The target is the XisI protein from Cyanobacteriota.

Target sequence (residues cited without a prefix): MDNVDRYSNLIKQLLQEYASYKSLNKDIERQFVCDTKNHHYQIVNMGWQNKIRVYGCTLHLDIKDGKIWIQHNTTEIEIAEKLVNLGVPKHDIVIGFHSPFKRKFTEYAVN

Starting antibody Fv (heavy chain H: and light chain L:, each numbered sequentially): VH: QVQLQESGPGLVKPSETLSLTCTVSGFIVSKNVWHWVRQAPGKGLEWLGVINDMGYKEYNTPFTSRLTISVDTSKNQFSLKLSSVTAADTAVYYCARVYNETFDHWGQGTLVTVSS VL: EIVLTQSPDFQSVTPKEKVTITCRASQSVRNVLHWYQQKPDQSPKLLIKHASTLVSGIPSRFSGSGSGTDFTLTINSLEAEDAATYYCQQYNTLPVTFGQGTKLEIK

Modelled complex:
Amino acid sequence: MDNVDRYSNLIKQLLQEYASYKSLNKDIERQFVCDTKNHHYQIVNMGWQNKIRVYGCTLHLDIKDGKIWIQHNTTEIEIAEKLVNLGVPKHDIVIGFHSPFKRKFTEYAVN
Amino acid sequence: QVQLQESGPGLVKPSETLSLTCTVSGFIVSKNVWHWVRQAPGKGLEWLGVINDMGYKEYNTPFTSRLTISVDTSKNQFSLKLSSVTAADTAVYYCARVYNETFDHWGQGTLVTVSS
Amino acid sequence: EIVLTQSPDFQSVTPKEKVTITCRASQSVRNVLHWYQQKPDQSPKLLIKHASTLVSGIPSRFSGSGSGTDFTLTINSLEAEDAATYYCQQYNTLPVTFGQGTKLEIK
């Protein structure tokens, strides 16, 4: 099993588990949406709160050139730390929502 | 067991260079990202700068002309030099490691007083 | 540079009471906002990381919430050892910035 397949399985495991947790607000649905061919993995929240539409991606991971890119994370999940604890090398993780300049000052990969 | 320890002169004359060393145990200095932070007496925390595991550096804007951060891998240490000091540079100086985007380890701090 | 503004600057509180400290960022820091406790003559100690994650070894009476620009640190049932100065700090954008601090004292 190459690293891309292993990373895809780790991401699916983590995001499926997170999507299965009961939301405190039952009017908000949490969906795991993925494209395993092109390696795009998302959690999307949708629903209604006080007559306001709630719709948005809260977590977005890609696999790109054999590395896991954290493109967006407004969730409570320590996603980078969880991946490291599951055996993903820090140099295979890119914090994609940081600029290339800012990434130099993390322990993760720049690209 | 992890430990960060600042060391250096506690008294520095105005216009001279403040020089501090952080001695690191429990981590390999060349494999981590290191910061310097200071705190003037009775004041809040002020970030000075960072050096990463590749030697890239970034300094807070007020200090770009006066600050140098460096690493000595043979001694497992990193250092701070601040030139042309004034009384406004009197502070407790902390070294710190960033991990998972947090300052998870801090030195105990060392007071440097700038006075004639 | 991202300015972090804490409120209040100072609070005198009775033991066992709930304390709330806020931190407002001048622009979004996502969830890359952390809380530190500093007691006199000590280095800062990390309490809460990424807005809401309690650090191992920190008492459960501490909690954090928020994202984007508005963040809250809560101490449920204050204890005497919680008298300290509390700082929020962001690592979303360099330069690293801290809030001005909130000093808690025991009545």

Every structure and effect described here is a computed prediction, and none is measured.

The first candidate carries H:K57->W in CDR-H2, where the lysine only grazes target F105. Status of H:K57->W: predicted affinity sharply diminished versus the starting design, which remains the parent. The variant cannot be placed on the target with confidence, and the lysine's marginal contact does not explain so large a loss.

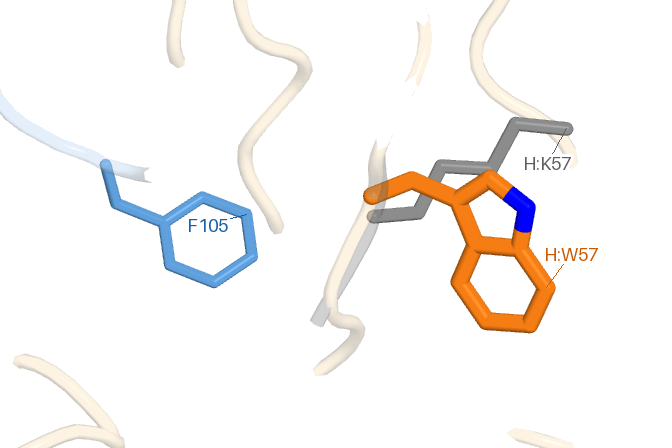
H:K57->W beside F105, with the old side chain in gray, the new one in orange and the target in blue. Here and below, any dashes link polar atoms that lie close in one sampled model; the discussion ignores those that don't recur across predictions.

H:E101->T replaces a CDR-H3 glutamate that hydrogen-bonds to target H98. The variant is annotated as strongly affinity-lowering in prediction and is dropped. No reliable pose emerges. Threonine is shorter and uncharged, so it may be unable to reach and pair with the histidine.

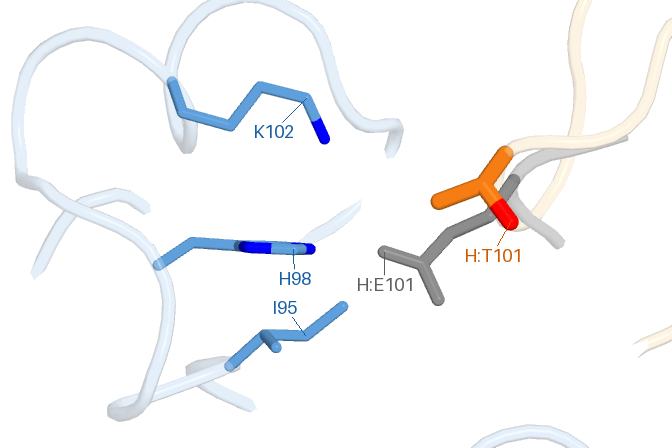
H:E101->T laid onto the parent's pose, with target I95, H98 and K102.

H:V50->Y enlarges a CDR-H2 valine that rests against target F105. The model suggests that this leaves affinity far lower than before, so the valine stays. The binding geometry becomes uncertain, plausibly because a tyrosine ring needs more room than the space beside F105 allows.

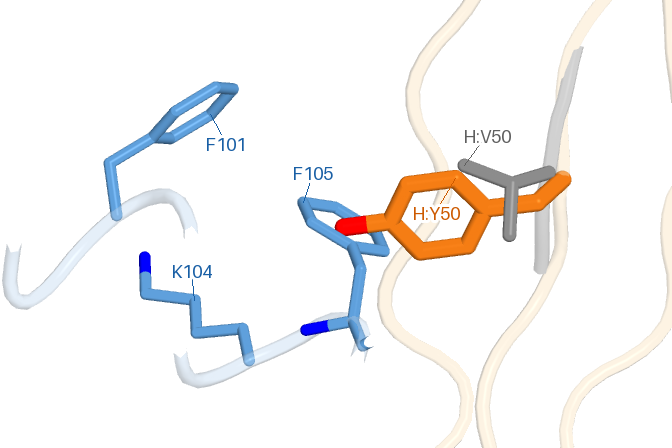
H:V50->Y superposed on the parent's pose, with target F101, K104 and F105.

H:Y56->I changes a CDR-H2 tyrosine that lies against target K104 and F105. Status of H:Y56->I: computed affinity greatly diminished versus the parent, which is kept. There is no dependable pose to inspect. A flat aromatic ring can cover both a lysine's hydrocarbon stem and a neighbouring phenylalanine, and the smaller, branched isoleucine probably cannot.

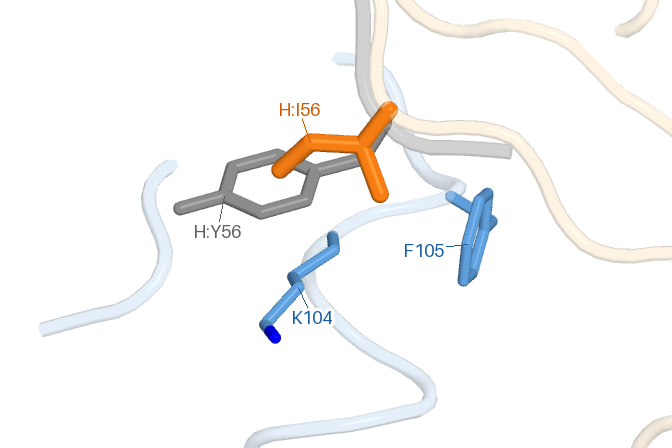
H:Y56->I laid onto the parent's pose, with target K104 and F105.

The next candidate combines H:K57->T, at the lysine skimming target F105, with H:E101->Q, at the glutamate bonded to target H98. The pair is annotated as strongly affinity-lowering in the model and is discarded. Its placement on the target is unresolved. Glutamine keeps glutamate's length but not its charge, which could matter, although the effect cannot be separated from that of H:K57->T.

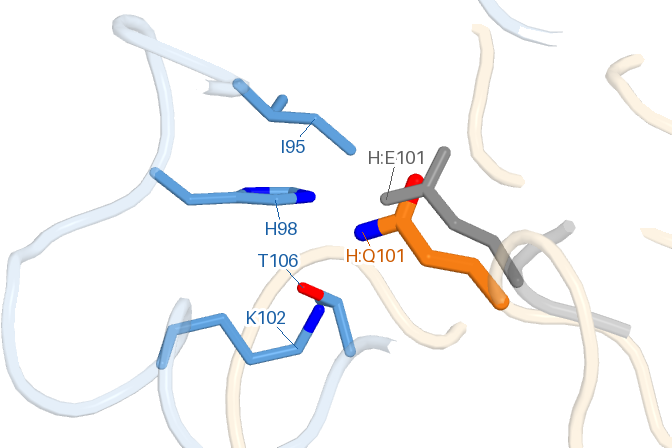
H:E101->Q overlaid on the parent's pose, with target I95, H98, K102 and T106.

L:R30->N and L:S52->F come together. The CDR-L1 arginine leans on target F97, and the CDR-L2 serine just reaches target E76. The model suggests that the pair leaves affinity far higher than before, and this candidate becomes the parent.

L:N30 keeps the F97 contact, while L:F52 settles against target T75 and E76. Elsewhere, H:Y99 gains a hydrogen bond to K90, L:N31 meets N73 and framework L:S67 meets T74, although L:L94 loses its packing with F101. The phenyl ring may cover loop surface that serine leaves open, drawing the light chain toward N73 through E76. Neither substitution is tested alone, so the gain belongs to the pair.

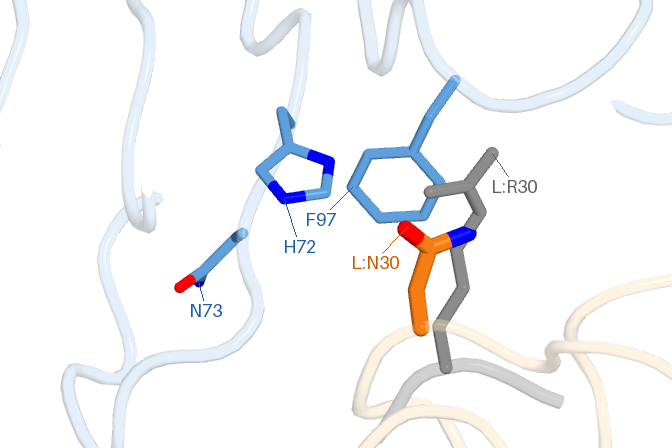
L:R30->N with target H72, N73 and F97.

H:V98->L lengthens a CDR-H3 valine that is in faint contact with target F105. Status of H:V98->L: predicted affinity improved over the parent, so the leucine is carried forward. It brushes F105, T106 and E107. H:E101 now sits against I95 and forms a salt bridge with K102, and framework L:K49 gains packing with E78. In exchange, H:V33 comes away from F105, and H:Y99 loses its K90 hydrogen bond and its E107 packing. Since the leucine's own contacts are light, the benefit may be indirect, through a reseating of CDR-H3 that favors the glutamate.

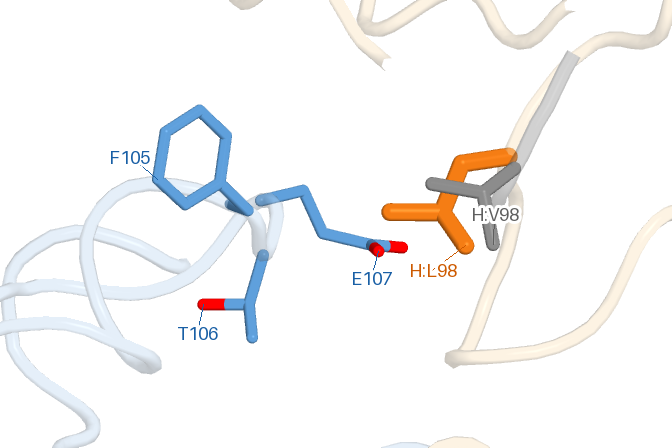
H:V98->L with target F105, T106 and E107.

L:Y91->F removes a hydroxyl from CDR-L3. The tyrosine presses on target K102, bonds to it through its own backbone, and also hydrogen-bonds to the backbone of F105. The variant is annotated as affinity-lowering in prediction and is not kept. L:F91 preserves the K102 contacts, and L:N92 adds a backbone hydrogen bond to K102, but the bond to F105 is gone. With the ring unchanged, that hydroxyl bond is the likely source of the difference.

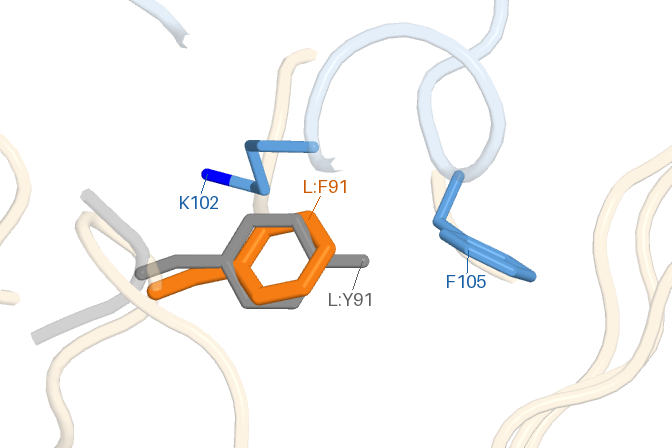
L:Y91->F with target K102 and F105.

L:Y91->I is paired with L:N92->A. In the parent, the tyrosine engages target K102 and F105, and the asparagine's backbone bonds to target H98. The model suggests that affinity ends up far lower than before, and the parent stands. The backbone bonds to K102 and H98 survive, but L:I91 neither packs against K102 nor bonds to F105. Farther off, the L:K49 salt bridge to E81 and the L:T53 packing with E78 disappear. Losing the ring as well as the hydroxyl probably loosens the light chain's fit, though the alanine may share responsibility.

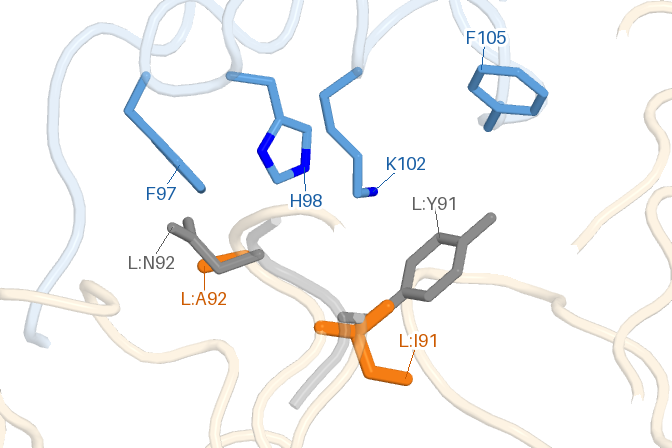
L:Y91->I and L:N92->A with target F97, H98, K102 and F105.

H:E101->I replaces the glutamate that now contacts target I95, hydrogen-bonds to H98 and pairs with the charge of K102. Status of H:E101->I: modelled affinity steeply diminished versus the parent, so the glutamate stays. Isoleucine fits against H98, T106 and Y108 but supplies neither polar interaction. L:H50 also loses its hydrogen bond to E78, while L:K49 gains a salt bridge to E78 and L:N31 a bond to the T75 backbone. Taken with the threonine and glutamine candidates, this suggests that the site beside H98 and K102 calls for a carboxylate.

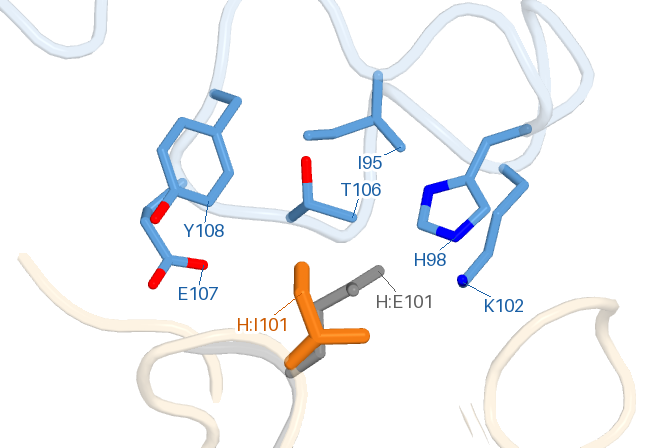
H:E101->I with target I95, H98, K102, T106, E107 and Y108.

Another candidate joins L:Y91->F to L:N92->Y, changing the tyrosine that holds target K102 and F105 and the asparagine whose backbone bonds to target H98. It is annotated as strongly affinity-lowering in the model and is set aside. L:F91 again lacks the F105 bond. L:Y92 lies against F97, and its backbone bonds to K102 in place of H98. H:N52 gains contact with K104, but L:N30 loses F97 and H:E101 loses its K102 salt bridge. The drop exceeds that of L:Y91->F alone, so in this setting the bulky L:Y92 probably adds a cost by displacing its neighbours.

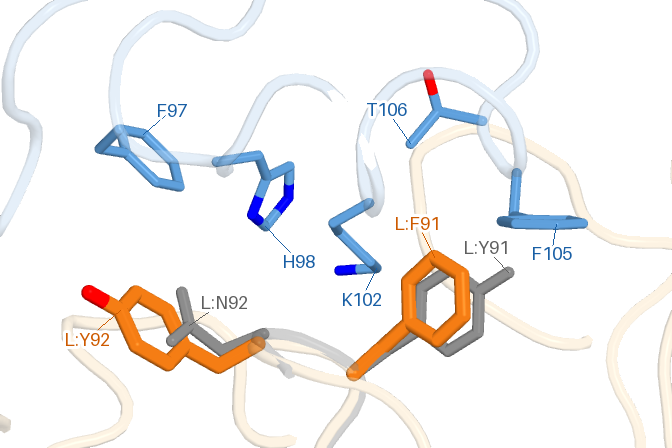
L:Y91->F and L:N92->Y with target F97, H98, K102, F105 and T106.

L:N30->W puts a large ring system where the CDR-L1 asparagine touches target F97. The model suggests that this leaves affinity lower than before, and the parent is unchanged. Tryptophan reaches H72 but gives up F97, perhaps because it is too large to lodge against both.

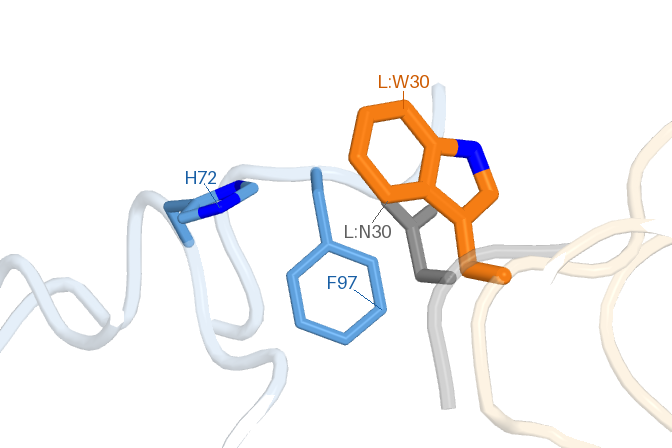
L:N30->W with target H72 and F97.

L:N30->I swaps the same asparagine, next to target F97, for a branched hydrocarbon. Status of L:N30->I: predicted affinity improved over the parent, which this candidate replaces. Isoleucine contacts both H72 and F97, and L:N92 gains packing and a side-chain hydrogen bond with H98. A compact nonpolar group seems to suit these target rings, whereas arginine and asparagine pack only with F97, and tryptophan only with H72.

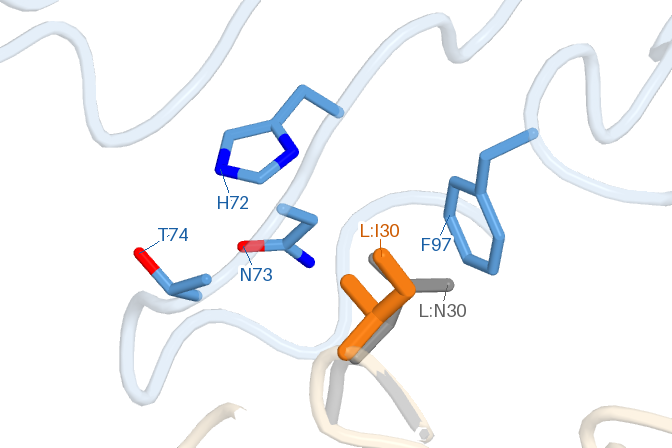
L:N30->I with target H72, N73, T74 and F97.

L:N31->L alters the adjacent asparagine, which hydrogen-bonds to the backbone of target N73. The variant is annotated as affinity-lowering in prediction, so the asparagine is retained. Leucine rests on N73 and T74 without that bond, and L:N92 loses its packing and hydrogen bonds with H98. The amide probably fixes the position of the light-chain loops in a way that a nonpolar group of similar size cannot.

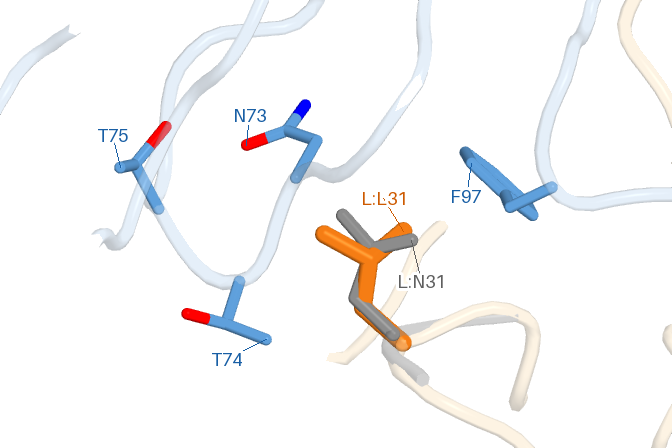
L:N31->L with target N73, T74, T75 and F97.

H:E58->R reverses the charge of a CDR-H2 glutamate lying along target F101 and F105. The model suggests that this leaves affinity far lower than before, and the substitution is not adopted. No trustworthy pose results. Arginine may crowd the phenylalanines or be repelled by K102 and K104 in the same helix, but the contacts do not settle the cause.

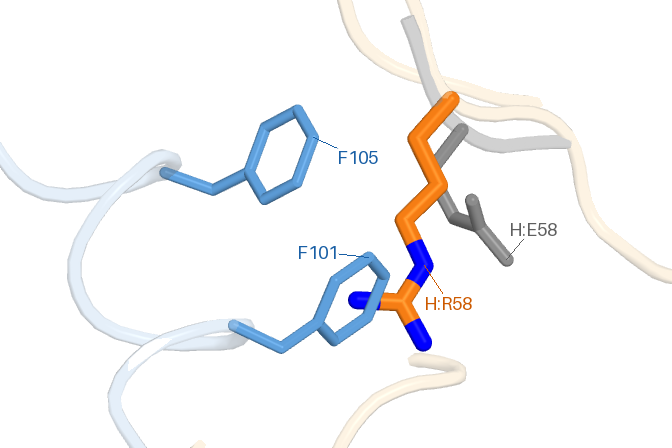
H:E58->R laid onto the parent's pose, with target F101 and F105.

The best design overall carries H:V98->L, L:S52->F and L:R30->I, the last by way of asparagine. Its predicted affinity is far above that of the starting design, and its interface is modelled with confidence.

Final sequence: VH: QVQLQESGPGLVKPSETLSLTCTVSGFIVSKNVWHWVRQAPGKGLEWLGVINDMGYKEYNTPFTSRLTISVDTSKNQFSLKLSSVTAADTAVYYCARLYNETFDHWGQGTLVTVSS VL: EIVLTQSPDFQSVTPKEKVTITCRASQSVINVLHWYQQKPDQSPKLLIKHAFTLVSGIPSRFSGSGSGTDFTLTINSLEAEDAATYYCQQYNTLPVTFGQGTKLEIK

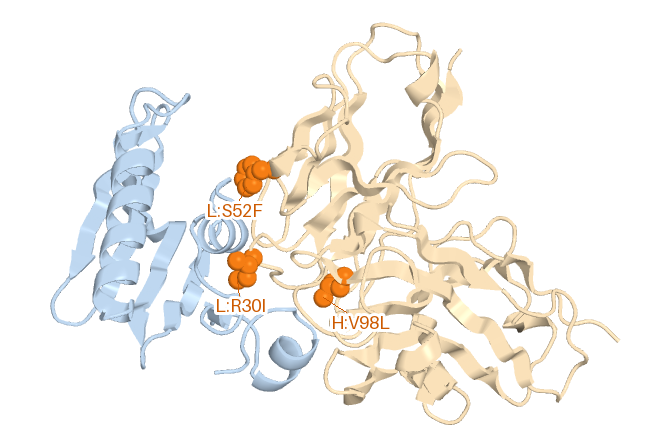
The whole final complex, with the target in pale blue, the binder in pale orange and the side chains that differ from the start as orange spheres.

Against XisI, the predictions favor a close fit around the target helix bearing F101, K102, K104 and F105. That means a small hydrophobe at H:V50, an aromatic ring at H:Y56, glutamate over arginine at H:E58, and a tyrosine at L:Y91 whose hydroxyl reaches the F105 backbone. H:N52 and L:L94 also line this helix but are not varied. In CDR-H3, they favor H:L98 beside T106 and a carboxylate at H:E101 linking target H98 and K102.

Along the light chain, the preferred residues are a compact hydrophobe at L:I30 spanning H72 and F97, an amide at L:N31 for the N73 backbone, and L:N92 next to H98. L:F52 covers T75 and E76, though its support comes from a paired substitution. Target E78 and E81 meet polar or basic partners among H:N100, L:K49, L:H50 and L:T53, whose importance is inferred from contacts alone.

The predictions disfavor trading the hydrogen-bonding side chains at H:E101, L:N31 or L:Y91 for nonpolar ones, even where new packing appears. They also argue against large aromatics at H:V50, H:K57, L:I30 and probably L:N92.